User: The target is a MsgA family virulence protein from Morganellaceae: MVTIKVRFAGSMKGKLPMGTFDALRNEITKKLSPKYPDLNIDINWGPNADVSISGLGKNEKKTYIEETLEEIWNDGEWMPEMKETEEVEYFDK

The starting nanobody, numbered sequentially along its chain: DVQLVESGGGVVQPGGSLRLSCVASGYTDDLLLVGWYRQAPGKEREKVAHILGSDSIFYADSAKGRFTISRDESKNTVYLQMNSLRPEDTAAYYCRALSGAFRLSYWGQGTLVTVSS

Predicted structure:
């Protein structure tokens, strides 16, 4: 079972659009489940931004997953938009 | 905000070595990817190497076996050790950091590497 662990920095709480974790899970699943049907995705907050990959078999290379994850981050089209009129928040100024 | 400052560029003979440094400051806890890009005269900017997350490292084919990317977390510094340099490595080298939370890339000012006899 391949596990992809994603951590967003806790300092970013309140700065991410609602639904970011779900949207990211959907995008990772869409891009990787055809090759890794037994994919486990663990997205949460952490002390720093991080990504780690575990549970690869002996014949499986990290490189494909790493390239796909970078592609997902470089193309942030999957990320929800921040809705100013629907949020009560304090801006970091 | 994050600022990136590169150093270590210069002029070197073919076969020589250089070590580039990139010091990050500001909100460094949000940086998911740090890496090096380069742009040769008349060419598009291309990736050389990066570190994604804690320890996922990528090298472009042109860099494999000759370049090593590393990080000193205590100094918020990313290095590119470049060995066996060739004239085609001549370029401006840029440090890049990618925000984990947003689609924001931060770029340094660039450091020039010239490989010539």
């Amino acid at each position: 079972m391949v596990t992809i662990k994603v951590r967003f920095a806790g300092s970013m709480k309140g700065k991410l659009p609602m639904g970011t974790f779900d949207a990211l899970r959907n995008e990772i699943t869409k891009k990787l489940s055809p090759k890794y049907p037994d994919l486990n995705i663990d997205i949460n907050w952490g002390p720093n931004a991080d990504v780690s990959i575990s549970g690869l078999g002996k014949n499986e290379k990290k490189t494909y997953i790493e390239e796909t994850l970078e592609e997902i981050w470089n193309d942030g089209e999957w990320m929800p938009e921040m809705k100013e009129t629907e949020e009560v928040e304090y801006f970091d100024k | 905000d994050v600022q990136l400052v590169e150093s270590g560029g210069g002029v070197v003979q073919p076969g020589g070595s250089l070590r580039l440094s990139c010091v990050a400051s500001g909100y460094t806890d949000d940086l998911l990817l740090v890496g090096w890009y380069r742009q040769a005269p008349g060419k598009e900017r291309e990736k050389v190497a990066h570190i994604l997350g804690s320890d996922s490292i990528f090298y472009a084919d042109s860099a494999k076996g000759r370049f090593t990317i590393s990080r000193d977390e205590s100094k918020n510094t990313v290095y590119l050790q470049m060995n066996s340099l060739r004239p085609e490595d001549t370029a401006a080298y840029y440090c890049r950091a990618l925000s984990g939370a947003f689609r924001l890339s931060y770029w340094g000012q660039g450091t020039l590497v010239t490989v010539s006899s």

Reply: Every structure and outcome here is a prediction, and none rests on measured binding.

User: The binder's S99, in CDR3, only grazes the target's W73. Is S99->N an upgrade?

Reply: No, a large predicted downgrade, so the starting sequence remains the working design. No reliable complex emerges. Serine may matter for the loop's shape, since its faint contact explains little.

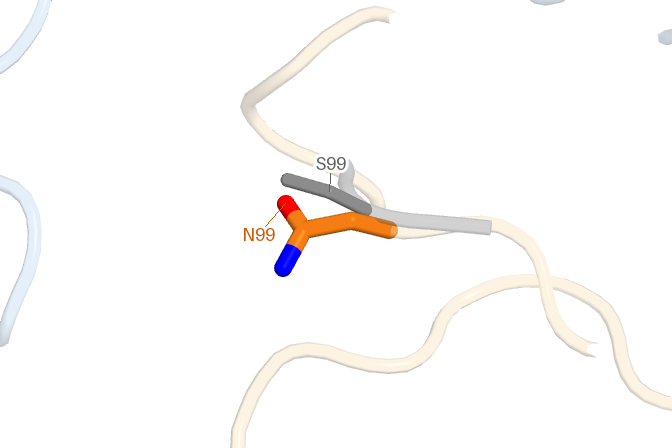
Binder S99->N, with no target residue near enough to draw; close-ups show old side chains gray, new ones orange and target residues blue. Only one of the repeated predictions is pictured each time, with dashes for its possible hydrogen bonds; some don't hold up in repeat predictions, and the text doesn't count them.

User: L98 in CDR3 rests against the target's W73. Does L98->F impair binding?

Reply: Yes, predicted binding is badly impaired. Phenylalanine lies against the target's N74 instead, and the binder's G100 loses its backbone hydrogen bond to W73. The ring probably fits poorly where leucine sat.

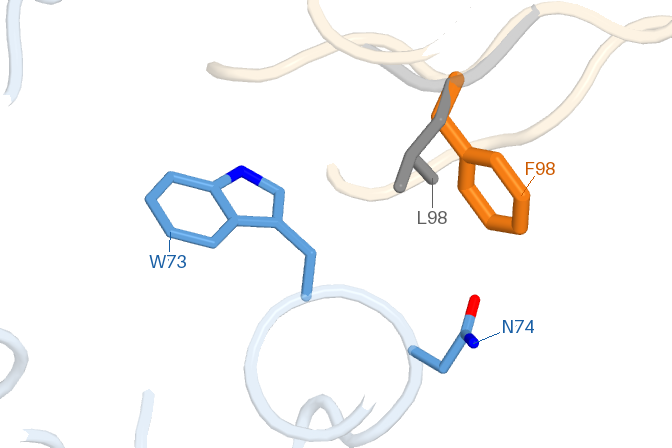
L98->F beside target W73 and N74.

User: I only have budget for variants that improve binding. L52 in CDR2 brushes the target's V51 and E66, and S99 grazes its W73. Does L52->S with S99->I qualify?

Reply: It doesn't; predicted binding falls sharply. The binder has no dependable placement, and either replacement could be responsible.

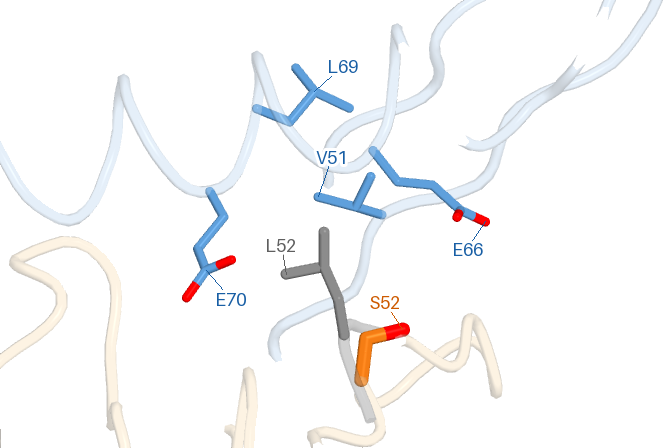
L52->S overlaid on the working design's pose, near target V51, E66, L69 and E70.

User: R103 in CDR3 lies against the target's G76. Is R103->Q an upgrade?

Reply: No, a predicted downgrade. Glutamine touches the target's D75 and G76, and its backbone hydrogen-bonds to that of W73. These added contacts leave the decline unexplained.

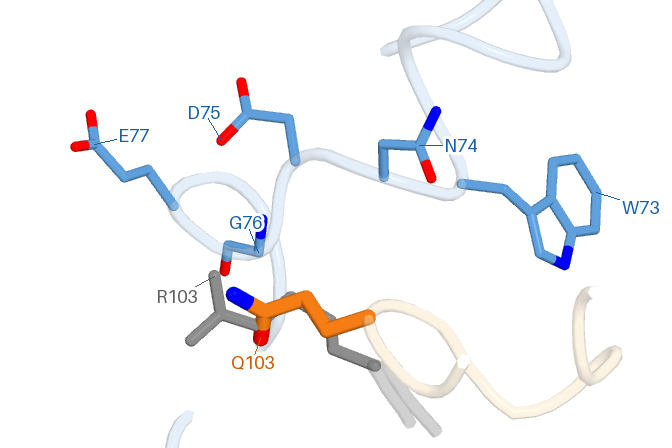
R103->Q beside target W73, D75 and G76.

User: In CDR3, G100's backbone hydrogen-bonds to the target's W73, and A101 touches its M12. Does G100->S with A101->K impair binding?

Reply: Yes, modelled binding is impaired. Both contacts survive, serine reaches the target's F8, and the binder's Y37 and F102 gain contacts. Polar side chains may suit this hydrophobic patch poorly, though their effects can't be separated.

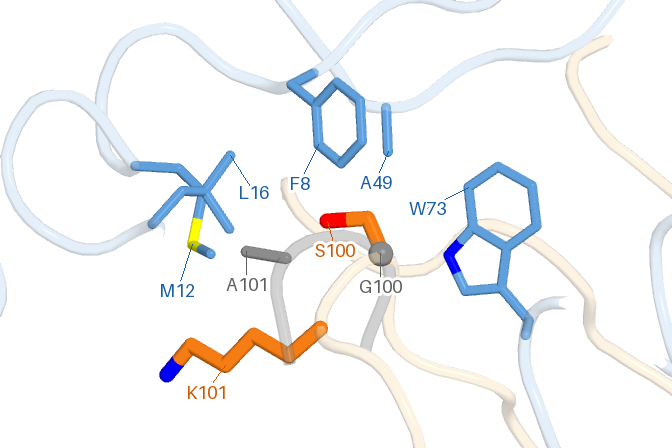
G100->S and A101->K near target F8, M12 and W73.

User: L32 in CDR1 nestles against the target's A49, D50, V51 and W73, while L52 brushes its V51 and E66. Does L32->M with L52->N earn a place in my budget?

Reply: It doesn't; expected binding drops steeply. No convincing complex forms. Flexible methionine may fill leucine's niche less well, or polar asparagine may be at fault.

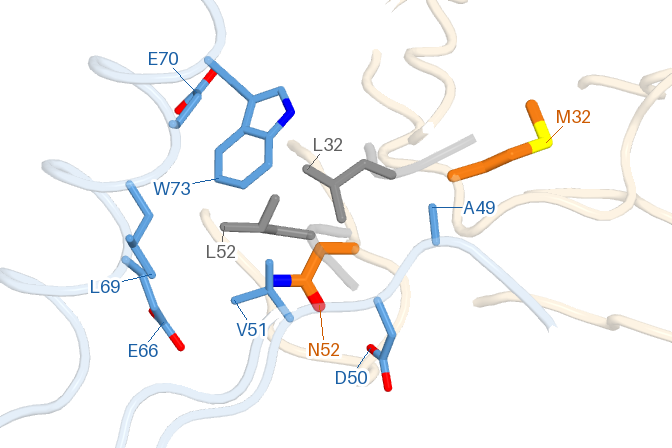
L32->M and L52->N overlaid on the working design's pose, near target A49, D50, V51, E66 and W73.

User: D29 in CDR1 hydrogen-bonds to the target's S11, touches N48 and pairs backbones with A49. L52 lightly meets target V51 and E66. Is D29->S with L52->I an upgrade?

Reply: No, a large predicted downgrade. The binding position becomes uncertain. Every design altering L52 so far has suffered, which casts suspicion there, but each carries a second replacement.

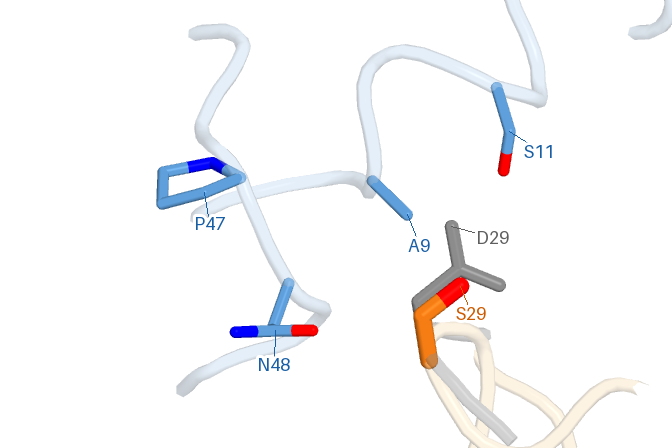
D29->S near target A9, S11 and N48.

User: S54 in CDR2 hydrogen-bonds to the target's D50 through backbone and side chain. R96 in CDR3 hydrogen-bonds to its N74. Does S54->K with R96->P impair binding?

Reply: Yes, severely, in the prediction. No trustworthy pose remains. Lysine may be too long for serine's close bond despite its complementary charge, and proline can't supply arginine's hydrogen bond.

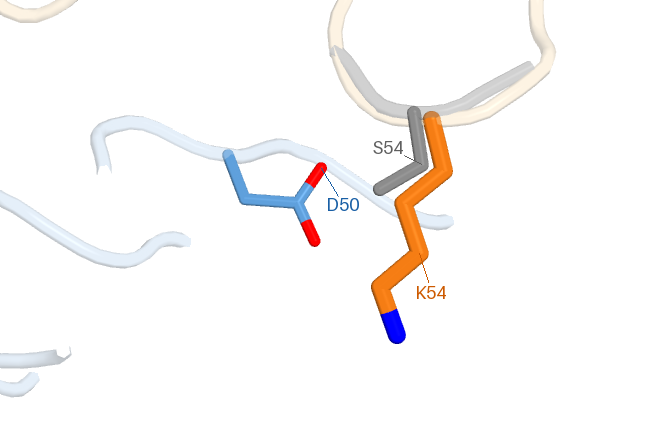
S54->K overlaid on the working design's pose, beside target D50.

User: G53 in CDR2 skims the target's D50 and V51. Does G53->F make my budget?

Reply: It doesn't; computed binding goes far down. The binder finds no clear placement. There may be no room for a ring beside this target strand, or the loop may need glycine's flexibility.

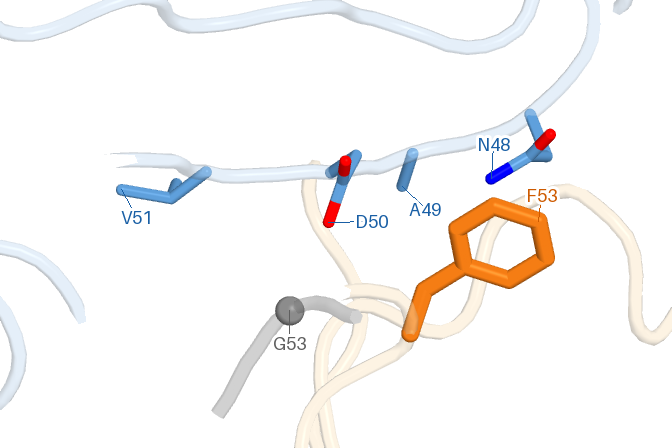
G53->F beside target N48, A49, D50 and V51.

User: G100 has its backbone bond to the target's W73, and F102 in CDR3 leans on target M12 and K15. Is G100->A with F102->L an upgrade?

Reply: Yes, a predicted upgrade, and it becomes the working design. Alanine keeps the bond and meets the target's F8, leucine touches M12 but not K15, and the binder's D29 gains target A9. A methyl group plausibly suits F8's ring, though either replacement could drive the gain.

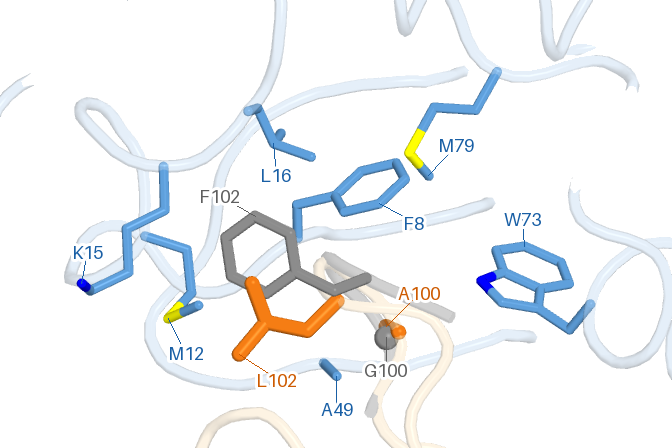
G100->A and F102->L near target F8, M12, K15 and W73.

User: D29 contacts the target's A9, S11, N48 and A49, and its neighbor D30 touches target M12. Does D29->N with D30->E impair binding?

Reply: Yes, predicted binding is impaired. Asparagine keeps the hydrogen bonds but loses A9, and glutamate still touches M12. Such small contact changes offer no firm explanation.

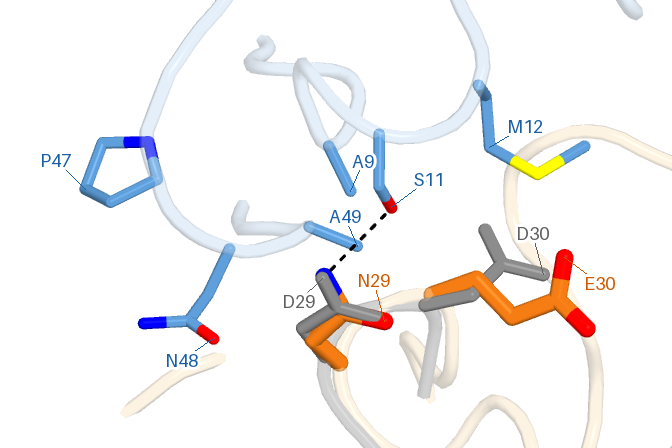
D29->N and D30->E near target A9, S11, M12, N48 and A49.

User: A101 now sits against the target's M12 and L16. Is A101->Y worth my budget?

Reply: It isn't; modelled binding drops sharply. Tyrosine keeps both contacts and hydrogen-bonds to the backbone of target K15, but the binder's L102 loses M12. Its bulk probably displaces the loop.

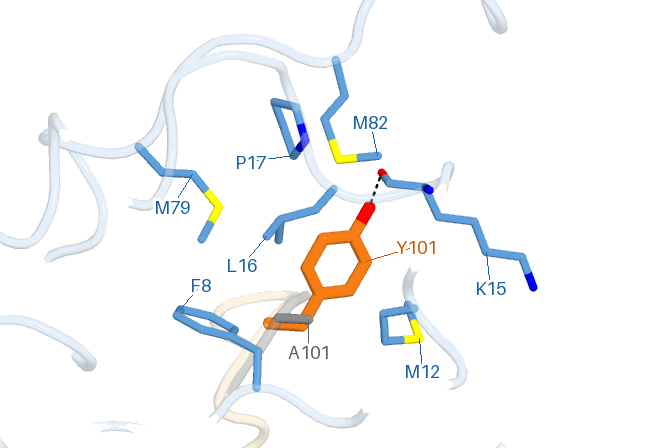
A101->Y beside target M12, K15 and L16.

User: R103 now hydrogen-bonds to the backbone of target G76 and lies against G76 and M79. Is R103->G an upgrade?

Reply: Yes, a predicted upgrade, carried into the working design. Glycine only skims the target's W73 and M79, and the binder's L102 leaves M12. With fewer contacts, the benefit may come from letting CDR3 settle more comfortably.

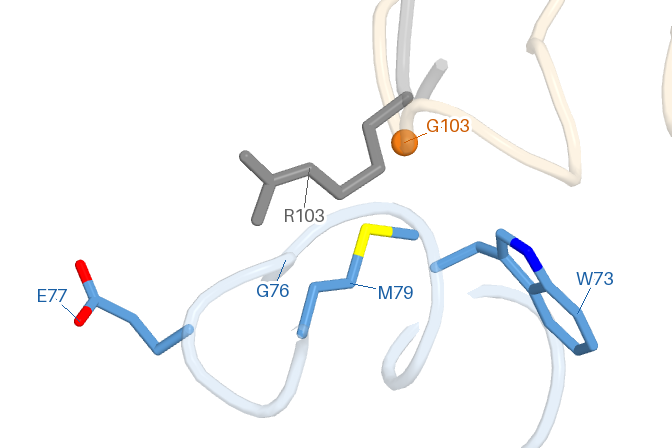
R103->G near target W73, G76 and M79.

User: A101 touches the target's M12 and L16, and L102 now just grazes its M79. Does A101->Y with L102->F impair binding?

Reply: Yes, expected binding is heavily impaired. Tyrosine adds target K15, and phenylalanine lodges among target F8, T20, L24, W73, W78 and M79. The binder shifts, gaining bonds to target E66 and E70 while its D29 loses A9, S11 and N48. Filling the hydrophobic patch seems to pull CDR1 away.

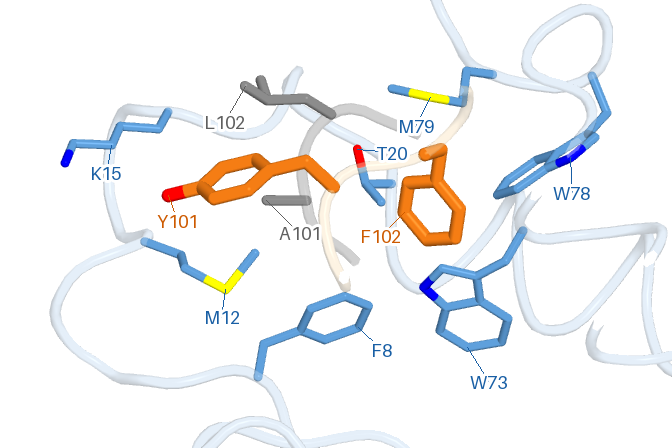
A101->Y and L102->F near target F8, M12, K15, W73, W78 and M79.

User: L31 in CDR1 has only faint contact with the target's A49, as L102 does with its M79. Does L31->V with L102->S qualify for my budget?

Reply: It qualifies; predicted binding goes up, and both join the working design. The contacts stay faint and don't explain the gain. Trimming little-used hydrophobic bulk may help, but neither replacement can be credited alone.

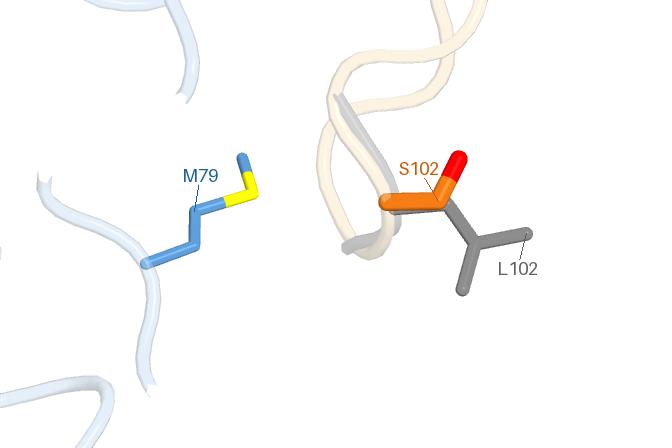
L102->S near target M79.

User: A100 touches the target's F8 and bonds through its backbone to W73. Is A100->P an upgrade?

Reply: No, a large predicted downgrade. Proline touches W73 without the hydrogen bond, and the binder's A101 takes over F8. In CDR2, S54 loses a bond to target D50 and S56 loosens from E66. Proline's missing backbone NH is a likely cause.

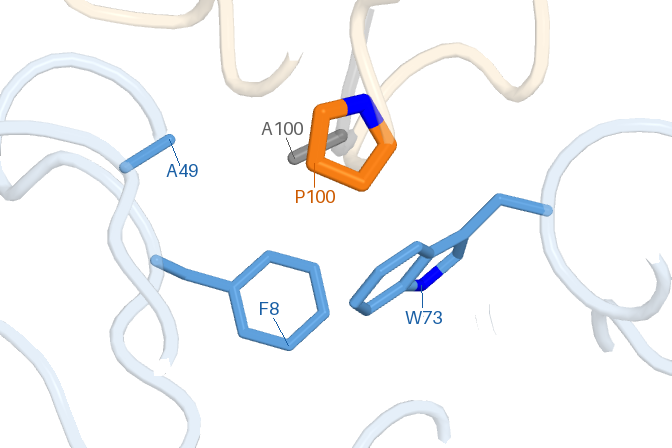
A100->P beside target F8, A49 and W73.

User: D29 still meets the target's A9 and N48 and hydrogen-bonds to its S11 and A49. Does D29->S alone impair binding?

Reply: No; predicted binding is left about intact, and the working design keeps D29. Serine loses A9 but preserves the rest, while the binder's Y27 settles against target K15. The charge seems dispensable, which points toward L52->I in the earlier pairing, although the background differs.

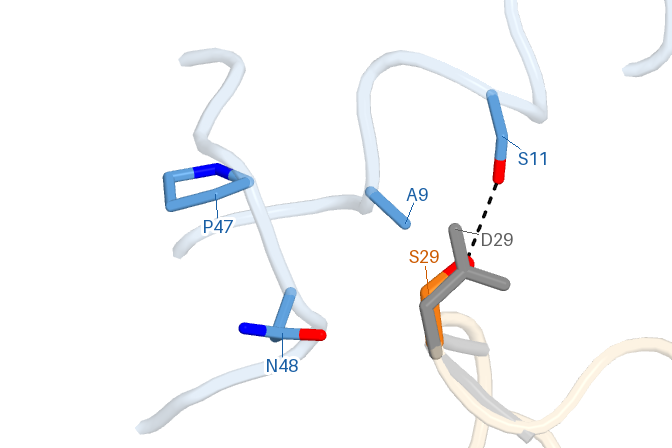
D29->S near target A9, S11, P47 and N48.

User: G103 skims the target's W73 and M79. Does G103->R fit my budget?

Reply: It doesn't; computed binding goes down. Arginine contacts target W73, G76, W78 and M79, but the binder's Y27 loses a hydrogen bond to target K15, and its L52 leaves V51. Accommodating the long side chain apparently costs contacts elsewhere.

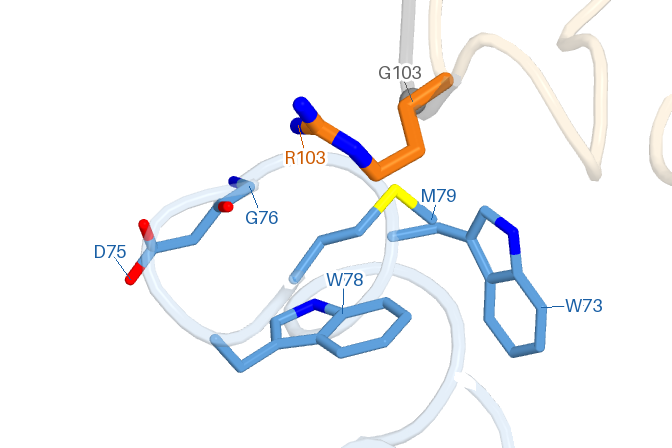
G103->R beside target W73, G76, W78 and M79.

User: L52 now rests on the target's V51 and E66, and S102 grazes its M79. Is L52->I with S102->A an upgrade?

Reply: No, a predicted downgrade. Isoleucine keeps E66 but loses V51, alanine still grazes M79, and the binder's A101 gains target L16. Leucine's shape may reach V51 better, though S102->A could contribute.

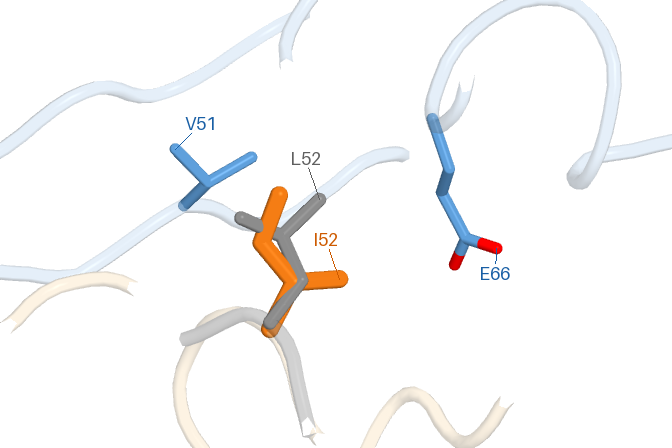
L52->I beside target V51 and E66.

User: Which design is best overall, and what does this target want?

Reply: The working design, carrying L31->V, G100->A, F102->S and R103->G, is predicted to bind far better than the start: DVQLVESGGGVVQPGGSLRLSCVASGYTDDVLLVGWYRQAPGKEREKVAHILGSDSIFYADSAKGRFTISRDESKNTVYLQMNSLRPEDTAAYYCRALSAASGLSYWGQGTLVTVSS

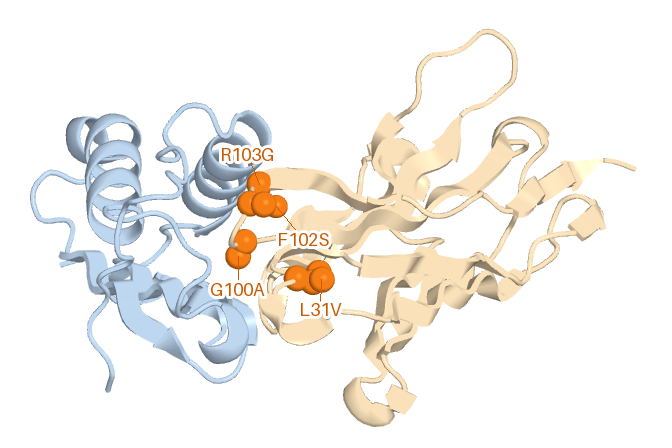
The final complex, with the target pale blue, the binder pale orange and side chains that differ from the start as orange spheres.

Reply: The predictions favor compact hydrophobic side chains around the target's W73, F8 and M12: leucine at binder positions 32 and 98, and alanine at 100 and 101, with the backbone at 100 free to bond to W73. They also favor keeping L52 against target V51, although it never changes alone.

Polar contacts surround this core. Binder position 29 takes aspartate or serine to bond with target S11, while Y27, S54 and S56 bond to target K15, D50 and E66. The binder's K47 and R96 form salt bridges with target E70, and R96 also bonds to N74. Most of these are not probed individually.

Small residues fare best in the models at binder positions 53, 99, 102 and 103. Avoid aromatic rings at 53, 98 and 101, proline at 100, and long side chains at 103, even when they add contacts.